# Side-chain requirements of a minibinder against cytochrome c553

The target is cytochrome c553 from Simiduia aestuariiviva, a member of a family of haem-bearing electron carriers. The sequence used here may represent one domain of the protein.

Target sequence: MQAPALAGQSATYLARQLNYFKSGIRGGDQSDTLAQQMRAMAGILPSEAAVQSVSLFLANLPRTQPAVTISGDADKGYKLYNMKCGACHGPNGQGNEALKAPALAGVGDAYLARQFTLFKTGARGSHPEDKPGRQMKMMSTHLSNDDLRDVLAYINTIGR

The site is a largely helical surface with adjoining loops, where nonpolar side chains lie among polar and charged ones. The binder is a 64-residue minibinder that presents three helices to it.

Starting binder sequence: MSEIETKEDFKKALDEFAKNTGDPSEKIDQLRKVFKLALKSSNPEVKAIAAAILEGIGLSSDDL

Predicted starting complex, target first:
Amino acid sequence: MQAPALAGQSATYLARQLNYFKSGIRGGDQSDTLAQQMRAMAGILPSEAAVQSVSLFLANLPRTQPAVTISGDADKGYKLYNMKCGACHGPNGQGNEALKAPALAGVGDAYLARQFTLFKTGARGSHPEDKPGRQMKMMSTHLSNDDLRDVLAYINTIGR
Amino acid sequence: MSEIETKEDFKKALDEFAKNTGDPSEKIDQLRKVFKLALKSSNPEVKAIAAAILEGIGLSSDDL
Repeated sequence: MQAPALAGQSATYLARQLNYFKSGIRGGDQSDTLAQQMRAMAGILPSEAAVQSVSLFLANLPRTQPAVTISGDADKGYKLYNMKCGACHGPNGQGNEALKAPALAGVGDAYLARQFTLFKTGARGSHPEDKPGRQMKMMSTHLSNDDLRDVLAYINTIGR
Repeated sequence: MSEIETKEDFKKALDEFAKNTGDPSEKIDQLRKVFKLALKSSNPEVKAIAAAILEGIGLSSDDL
């Protein structure tokens, strides 16, 4: 029996993030090549219609399960996730559009770890117009790096 | 389109995708092809932008 298809990221979240990159709300604090390339996207996706259309279809791409790159205690991670993450991101990591909380299940632990570090350092989630990001930045101060590894180990079990 | 070698090629391909009113599975295949071609481009700026779009939203070439 094949594993169930992973829940995709919401098109609304993807469009918001692409627009944040275009405007510098996300990635604007970063001087690195990735942030510069994301801002160059404005010339490639200049209209809101193009952003919406690309976001819709990227959200609906069939996905393979992402590689597991982080080890941790998934039982401890389950308890931590339910205490600190699940109220916003859903009990199965599926996200919650009303809270603007993206899906976490199926995204991949390397990307999630990288984003958590960006929130923790303030490179992501510091812009005044990124209110959901500021909430995530605040939450990031409540988890140690060891806690994060355990939470990611748990998230990696969802849908497998 | 058989190649994407400039940013203008990439933009044109995405504009055509956005205007396509065809079957949803055909549109998904079209978008896959656009990103695969951009990631294989001999133009390093095109490759980097395509990779950055995917990476910025939590996808990779393996998802195509």

Every structure and outcome described here comes from computational prediction, not from measurement. Each variant is made from, and compared with, the current lead, which is initially the starting design. Mutations always refer to the binder.

## 1. F10V and D62E

Phe10, in the binder's first helix, rests against target Ile44, while the binder's loop residue Asp62 has no consistent partner. Together, F10V and D62E are predicted to be severely damaging, and no reliable complex emerges. The smaller valine may leave Ile44 poorly covered, although neither mutation is tested alone.

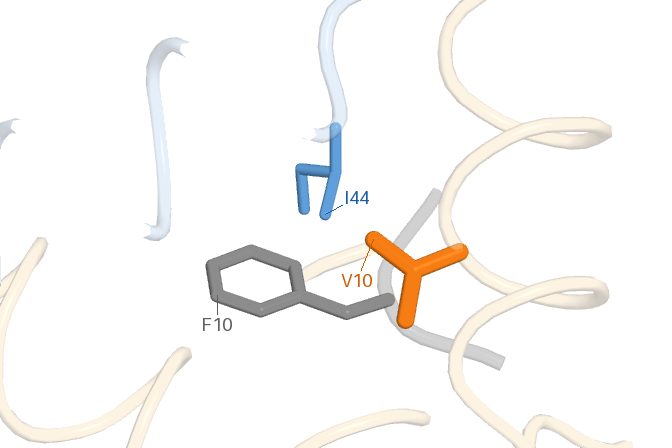
F10V beside target Ile44, with the old side chain in gray, the new one in orange and target residues in blue, as in all close-ups. Dashes in these pictures mark polar contacts in a single prediction; a bond that most other predictions lack is treated as absent in the text.

## 2. K7E and G56M

Binder Lys7 grazes target Ile44, and Gly56, in the third helix, hydrogen-bonds through its backbone to target Arg26 and Tyr111. The pair is predicted to be damaging. The binder's placement becomes uncertain, perhaps because methionine is a poor fit beside these polar groups, or because of the charge reversal at position 7.

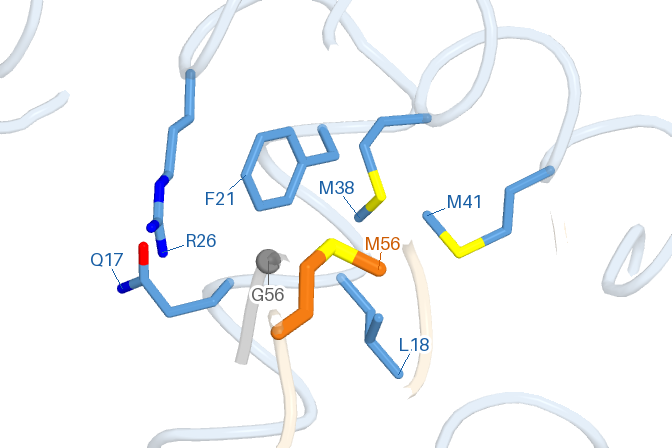
G56M, with the variant laid onto the earlier design's pose, near target Gln17, Leu18, Phe21, Arg26, Met38 and Met41.

## 3. L14M and D63N

The binder's Leu14 contacts target Leu45, and its Asp63 forms a salt bridge with target Arg63. Severe damage is predicted for these mutations, with no dependable binding arrangement. Asparagine lacks the charge needed for the bridge and methionine reshapes a nonpolar contact, so either could be responsible.

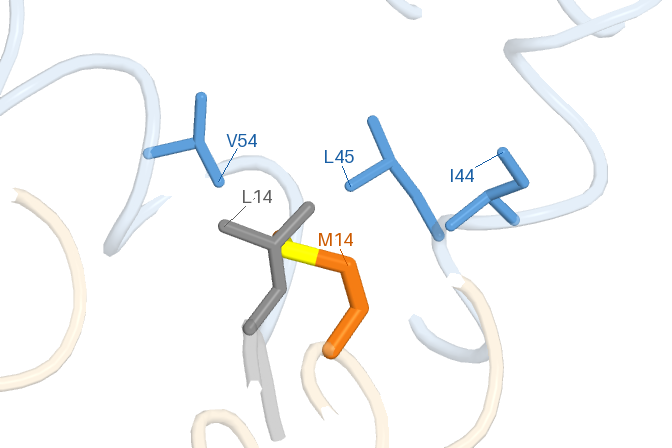
L14M with target Ile44, Leu45 and Val54.

## 4. P24E

Pro24, in the binder's second helix, makes only a glancing contact with target Phe57. Its replacement is predicted to be tolerated, with essentially no change. Glutamate finds no lasting partner, which suggests a peripheral position, and the starting design remains the current lead.

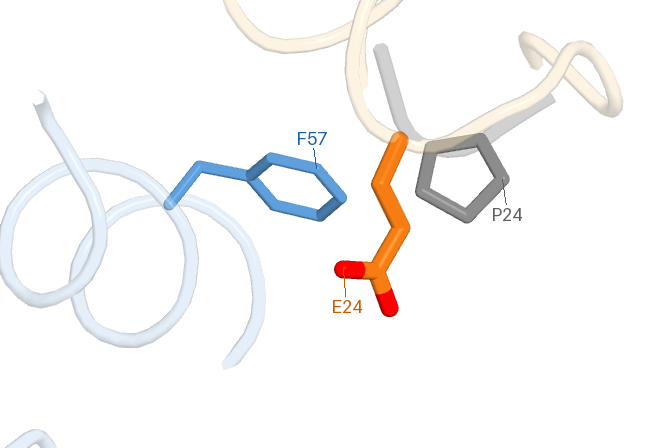
P24E near target Phe57.

## 5. L31M

Leu31, also in the binder's second helix, lies against target Phe57 and Leu58. L31M is predicted to be advantageous and becomes the current lead.

Methionine keeps Phe57 and trades Leu58 for target Ser53 and Val54, its flexible, unbranched chain plausibly following this helix more closely. Elsewhere, binder Ile28, Phe35 and Ile49 gain contacts with target Asn60, Phe57 and Met41, respectively. Binder Leu14 loses target Leu45, and binder Glu55 loses its salt bridge to target Arg114, so the predicted benefit accompanies a wider adjustment of the interface.

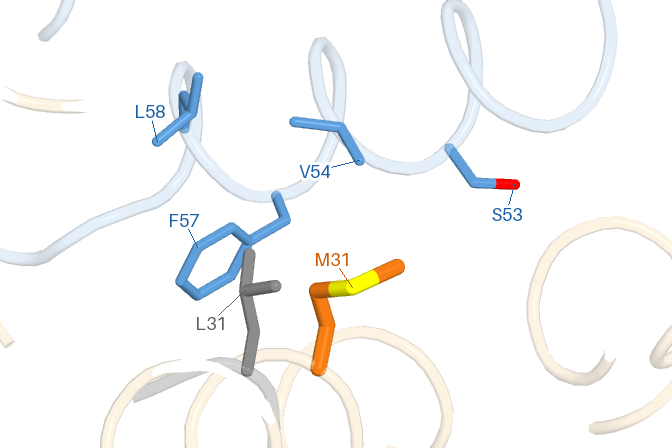
L31M with target Ser53, Val54, Phe57 and Leu58.

## 6. A52I and G56N

In the binder's third helix, Ala52 touches target Gln37 and Met38, while Gly56 offers only its backbone to target Arg26 and Tyr111. This variant is predicted to be strongly advantageous, and both mutations are carried forward.

Isoleucine extends the alanine's contacts to target Met41. Asparagine preserves the backbone bonds, nestles against target Phe21, Leu34 and Met38, and hydrogen-bonds to the backbone of Leu34 and Ala35. Both probably fill vacant space, with the amide also satisfying polar groups, but their contributions cannot be separated.

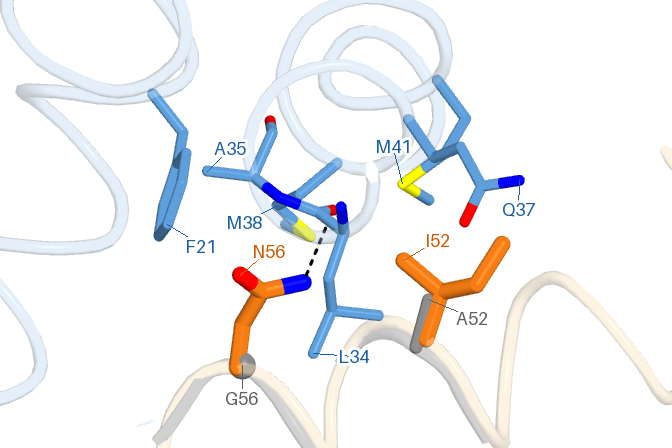
G56N and A52I with target Phe21, Leu34, Ala35, Gln37, Met38 and Met41.

## 7. I53E and E55W

In the current lead, Ile53 contacts target Met38 and Glu55 contacts target Leu34. Changing both is predicted to be severely damaging.

The binder adopts a different pose. Glu53 lies by target Pro4 and Leu58, while Trp55 meets target Phe21, Arg26, Leu34, Met38 and Tyr111 and forms a backbone hydrogen bond to Arg114. These extensive contacts do not rescue the design, possibly because a charge at nonpolar position 53 disfavors the original fit.

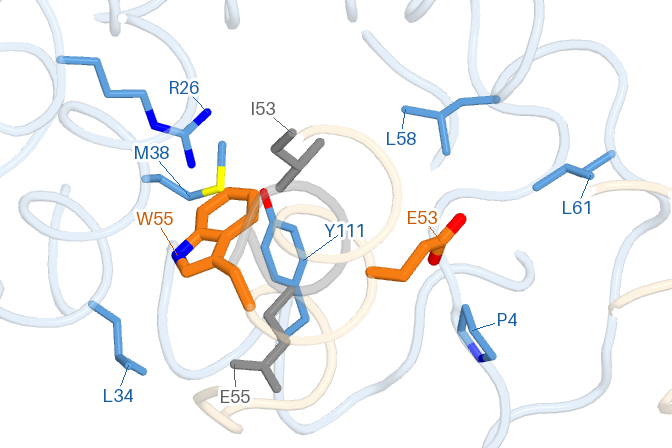
E55W and I53E with target Pro4, Arg26, Leu34, Met38, Leu58, Leu61 and Tyr111.

## 8. K7L and K11A

Both of these binder lysines lie against target Ile44, and Lys11 also reaches target Pro46. The substitutions are predicted to be highly damaging, leaving no credible complex. Lysine's long hydrocarbon stem can serve as a packing surface that alanine cannot replace, though the loss of positive charge may also matter.

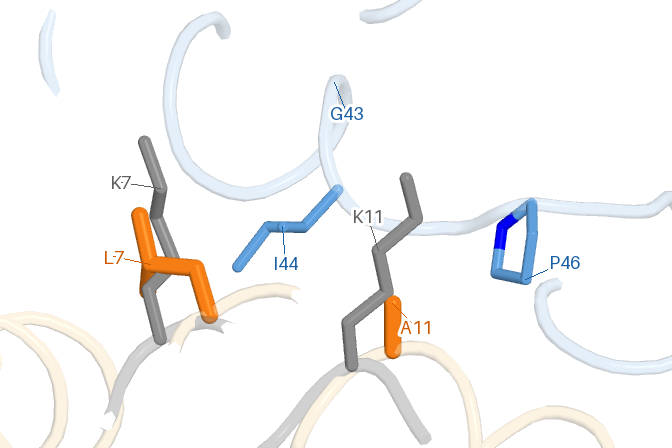
K11A and K7L with target Gly43, Ile44 and Pro46.

## 9. K11M, K19L and R32E

Binder Lys11 spans target Ile44 and Pro46, Lys19 has no regular partner, and Arg32 leans on target Phe57. The combination is predicted to be severely damaging.

Met11 retains Ile44 but loses Pro46, Leu19 skims target Ala49, and Glu32 still meets Phe57. Binder Leu59 also gains target Leu61. Such modest shifts do not explain the size of the decline, although all three mutations make the binder more negative.

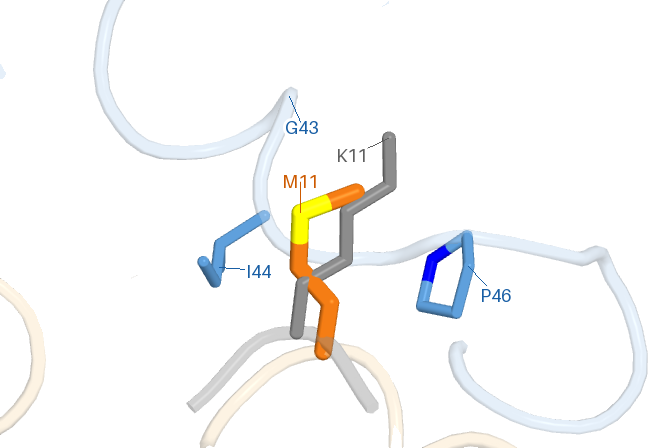
K11M with target Gly43, Ile44 and Pro46.

## 10. L14I, F35P and I53L

Here binder Leu14 contacts target Ile44, Phe35 covers target Val54 and Phe57, and Ile53 meets target Met38. The prediction is again one of severe damage, and the complex is unresolved. Proline is a natural suspect, since it removes an aromatic ring and disrupts helical hydrogen bonding, but the two subtler exchanges cannot be cleared.

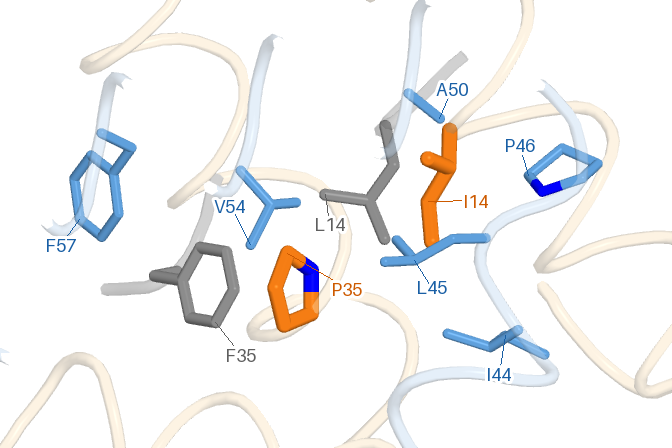
L14I and F35P with target Ile44, Leu45, Pro46, Ala50, Val54 and Phe57.

## 11. M31F and N56M

Binder Met31 lies along target Ser53, Val54 and Phe57, while Asn56 combines packing and hydrogen bonding around target Leu34. Replacing them is predicted to be very damaging, with no trustworthy placement. A rigid ring may crowd position 31, and methionine, present at position 56 in variant 2 as well, cannot reproduce the amide's hydrogen bonds.

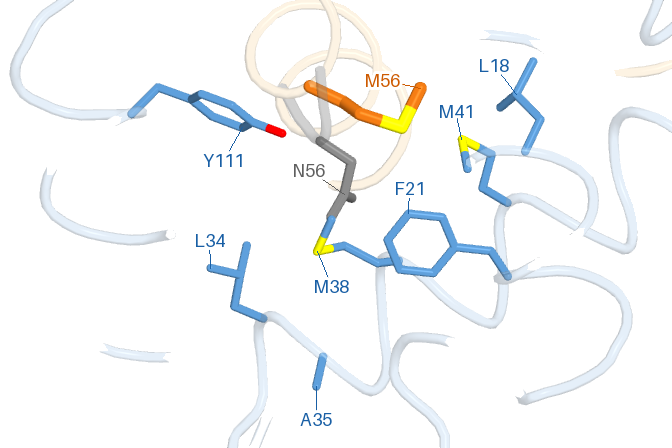
N56M with target Leu18, Phe21, Leu34, Ala35, Met38, Met41 and Tyr111.

## 12. R32L

Arg32, in the binder's second helix, rests on the ring of target Phe57. On its own, R32L is predicted to be severely damaging, and no well-defined complex forms in the model. Although leucine might seem a good partner for phenylalanine, arginine's reach and flat, charged end may suit this ring better.

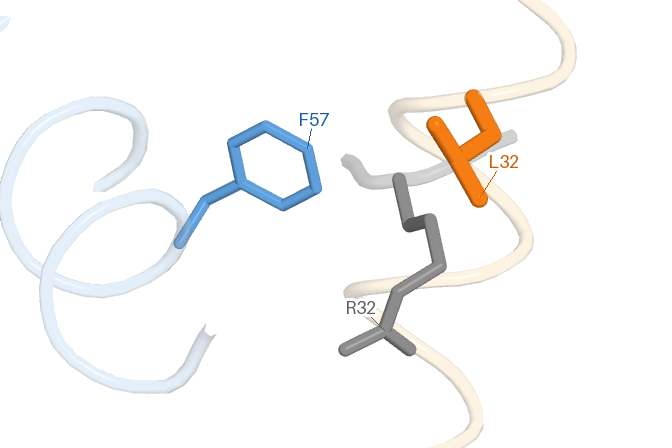
R32L beside target Phe57.

## 13. F35Y

Binder Phe35 sits against target Val54 and Phe57. Tyrosine adds only a hydroxyl group, yet it is predicted to be highly damaging, leaving the binding mode undetermined. The likely inference is a close, nonpolar fit with neither room nor a hydrogen-bonding partner for the hydroxyl.

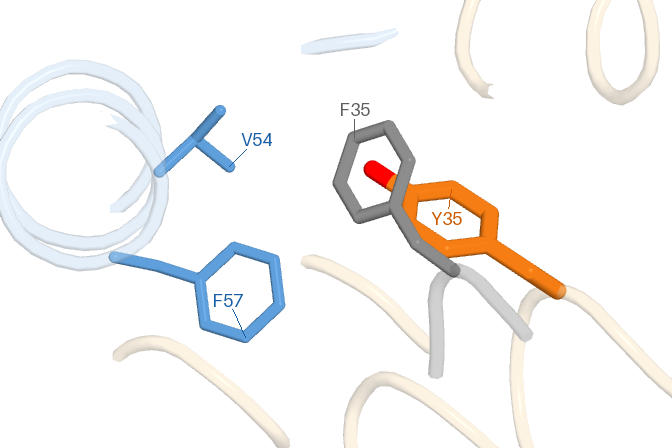
F35Y with target Val54 and Phe57.

## 14. F10W, R32K and E55M

The binder's Phe10, Arg32 and Glu55 contact target Ile44, Phe57 and Leu34, respectively. Severe damage is predicted when all three change, and the binder cannot be placed reliably. Tryptophan may be too bulky, and lysine keeps arginine's charge without its flat end, but no single cause is isolated.

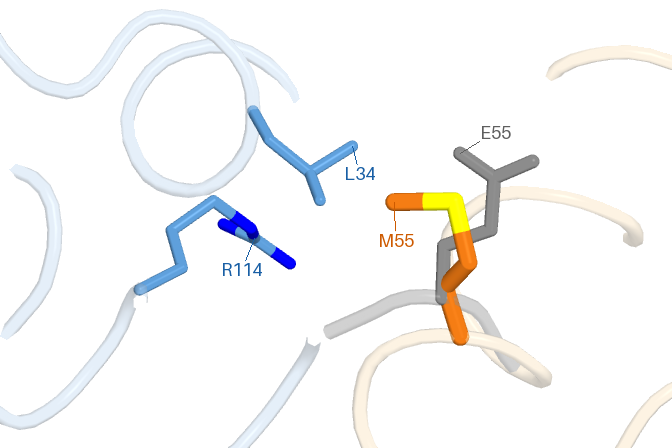
E55M, with the variant laid onto the earlier design's pose, near target Leu34 and Arg114.

## 15. E55R and N56E

Binder Glu55 touches target Leu34, and Asn56 lies among target Phe21, Leu34 and Met38, hydrogen-bonding to the backbone nearby. These mutations are predicted to be tolerated, with no clear gain, and are not retained.

Arg55 hydrogen-bonds to target Gln37 and the Leu34 backbone, but approaches the like charge of target Arg114. Glu56 keeps the packing and the bonds from its own backbone, exchanging those to Leu34 and Ala35 for a salt bridge with Arg114. Binder Leu59 also gains target Leu58. Gains and losses may roughly cancel.

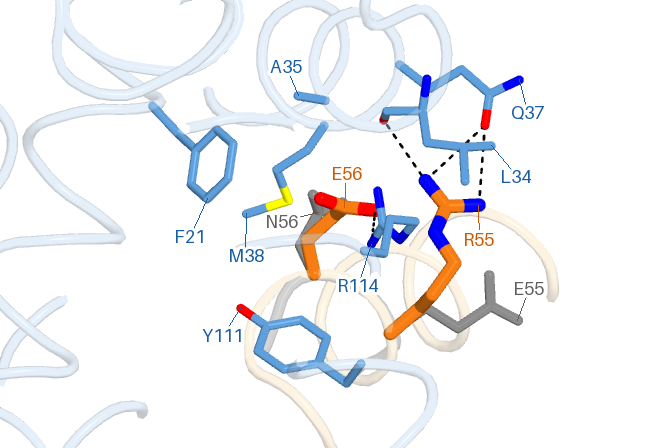
N56E and E55R with target Phe21, Leu34, Ala35, Gln37, Met38, Tyr111 and Arg114.

## 16. D15Q, P24E and I57F

Binder Asp15 contacts target Pro46 and hydrogen-bonds to Ser47, Pro24 brushes target Leu56, and Ile57 meets target Leu14 and Leu58. The combination is predicted to be advantageous and passes whole into the current lead.

Gln15 preserves the aspartate's contacts, and Glu24 settles against Leu56. The new phenylalanine additionally reaches target Gln17 and Leu18, while binder Leu59 gains target Leu58 and Leu61. Fuller occupation of a mostly nonpolar recess by the ring is a plausible cause, since P24E alone was neutral in the starting design, but I57F is never isolated.

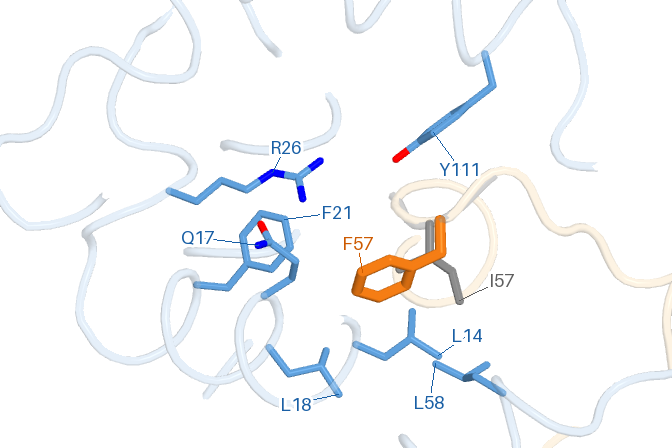
I57F with target Leu14, Gln17, Leu18, Phe21, Arg26, Leu58 and Tyr111.

## 17. E55A and L59F

Binder Glu55 borders target Leu34, and Leu59, in the terminal loop, contacts target Leu58 and Leu61. Both changes together are predicted to be tolerated, leaving the current lead in place.

Alanine still touches Leu34, suggesting that the glutamate's charge is dispensable, and phenylalanine extends to target Arg63. However, binder Ile28 loses target Phe57 and binder Ile52 loses Leu34, which may offset the added contact.

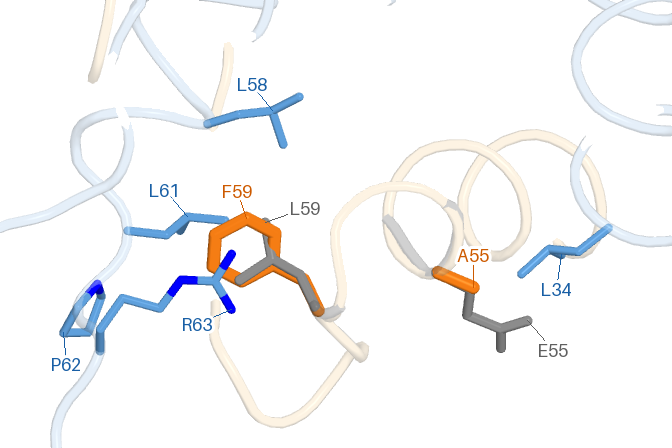
L59F and E55A with target Leu34, Leu58, Leu61, Pro62 and Arg63.

## 18. E24D and F35E

Binder Glu24 rests on target Leu56, and Phe35 on target Val54 and Phe57. This variant is predicted to be severely damaging and is set aside. The pose changes, leaving Asp24 in faint contact with target Met1 and Glu35 without a stable partner. A carboxylate probably cannot replace the ring on this nonpolar patch, consistent with the other substitutions at position 35.

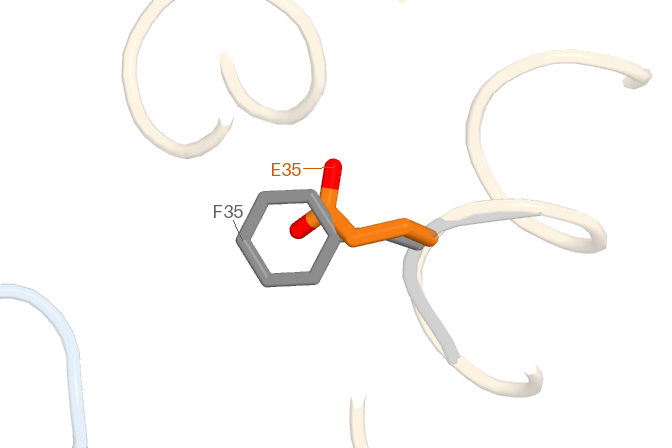
F35E, with the old binder laid onto the new pose and no target residue close enough to be drawn.

## The resulting design and what the target favors

The best design overall is variant 16, which carries D15Q, P24E, L31M, A52I, G56N and I57F. It is predicted to be a large improvement on the start, with a confidently modelled interface.

Final binder sequence: MSEIETKEDFKKALQEFAKNTGDESEKIDQMRKVFKLALKSSNPEVKAIAAIILENFGLSSDDL

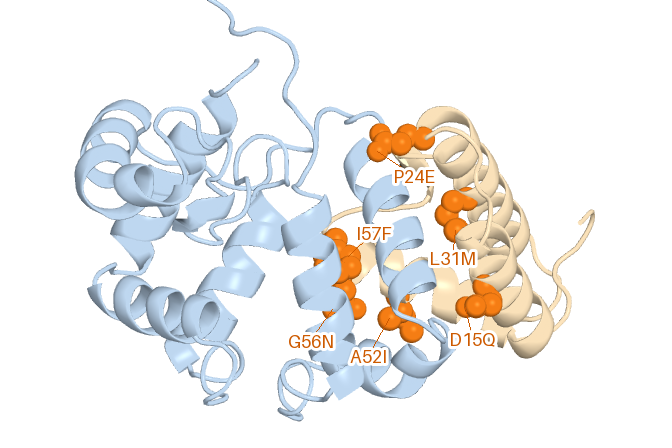
The whole final complex, with the target in pale blue, the binder in pale orange and side chains that differ from the start as orange spheres.

The predictions favor closely fitted side chains on all three binder helices. In the first, Phe10, Lys11 and Leu14 cover target Ile44 and are best kept, although they are only ever changed alongside other residues. In the second, flexible Met31, long, basic Arg32 and nonpolar, aromatic Phe35 surround target Phe57, and single mutations support each choice. In the third, the favored combination places isoleucines at 52 and 53 against target Met38, a polar side chain at 56 near target Leu34, and phenylalanine at 57 beside target Leu14 and Leu18. Binder positions 24, 55 and 59 allow some variation.

The predictions disfavor leucine at binder position 32 and even an added hydroxyl at 35. Less certainly, they argue against proline or charge at 35, charge at 53, methionine at 56 and shortening Lys11. In these models, the target favors the right shape and polarity at each position over simply added bulk or hydrophobicity.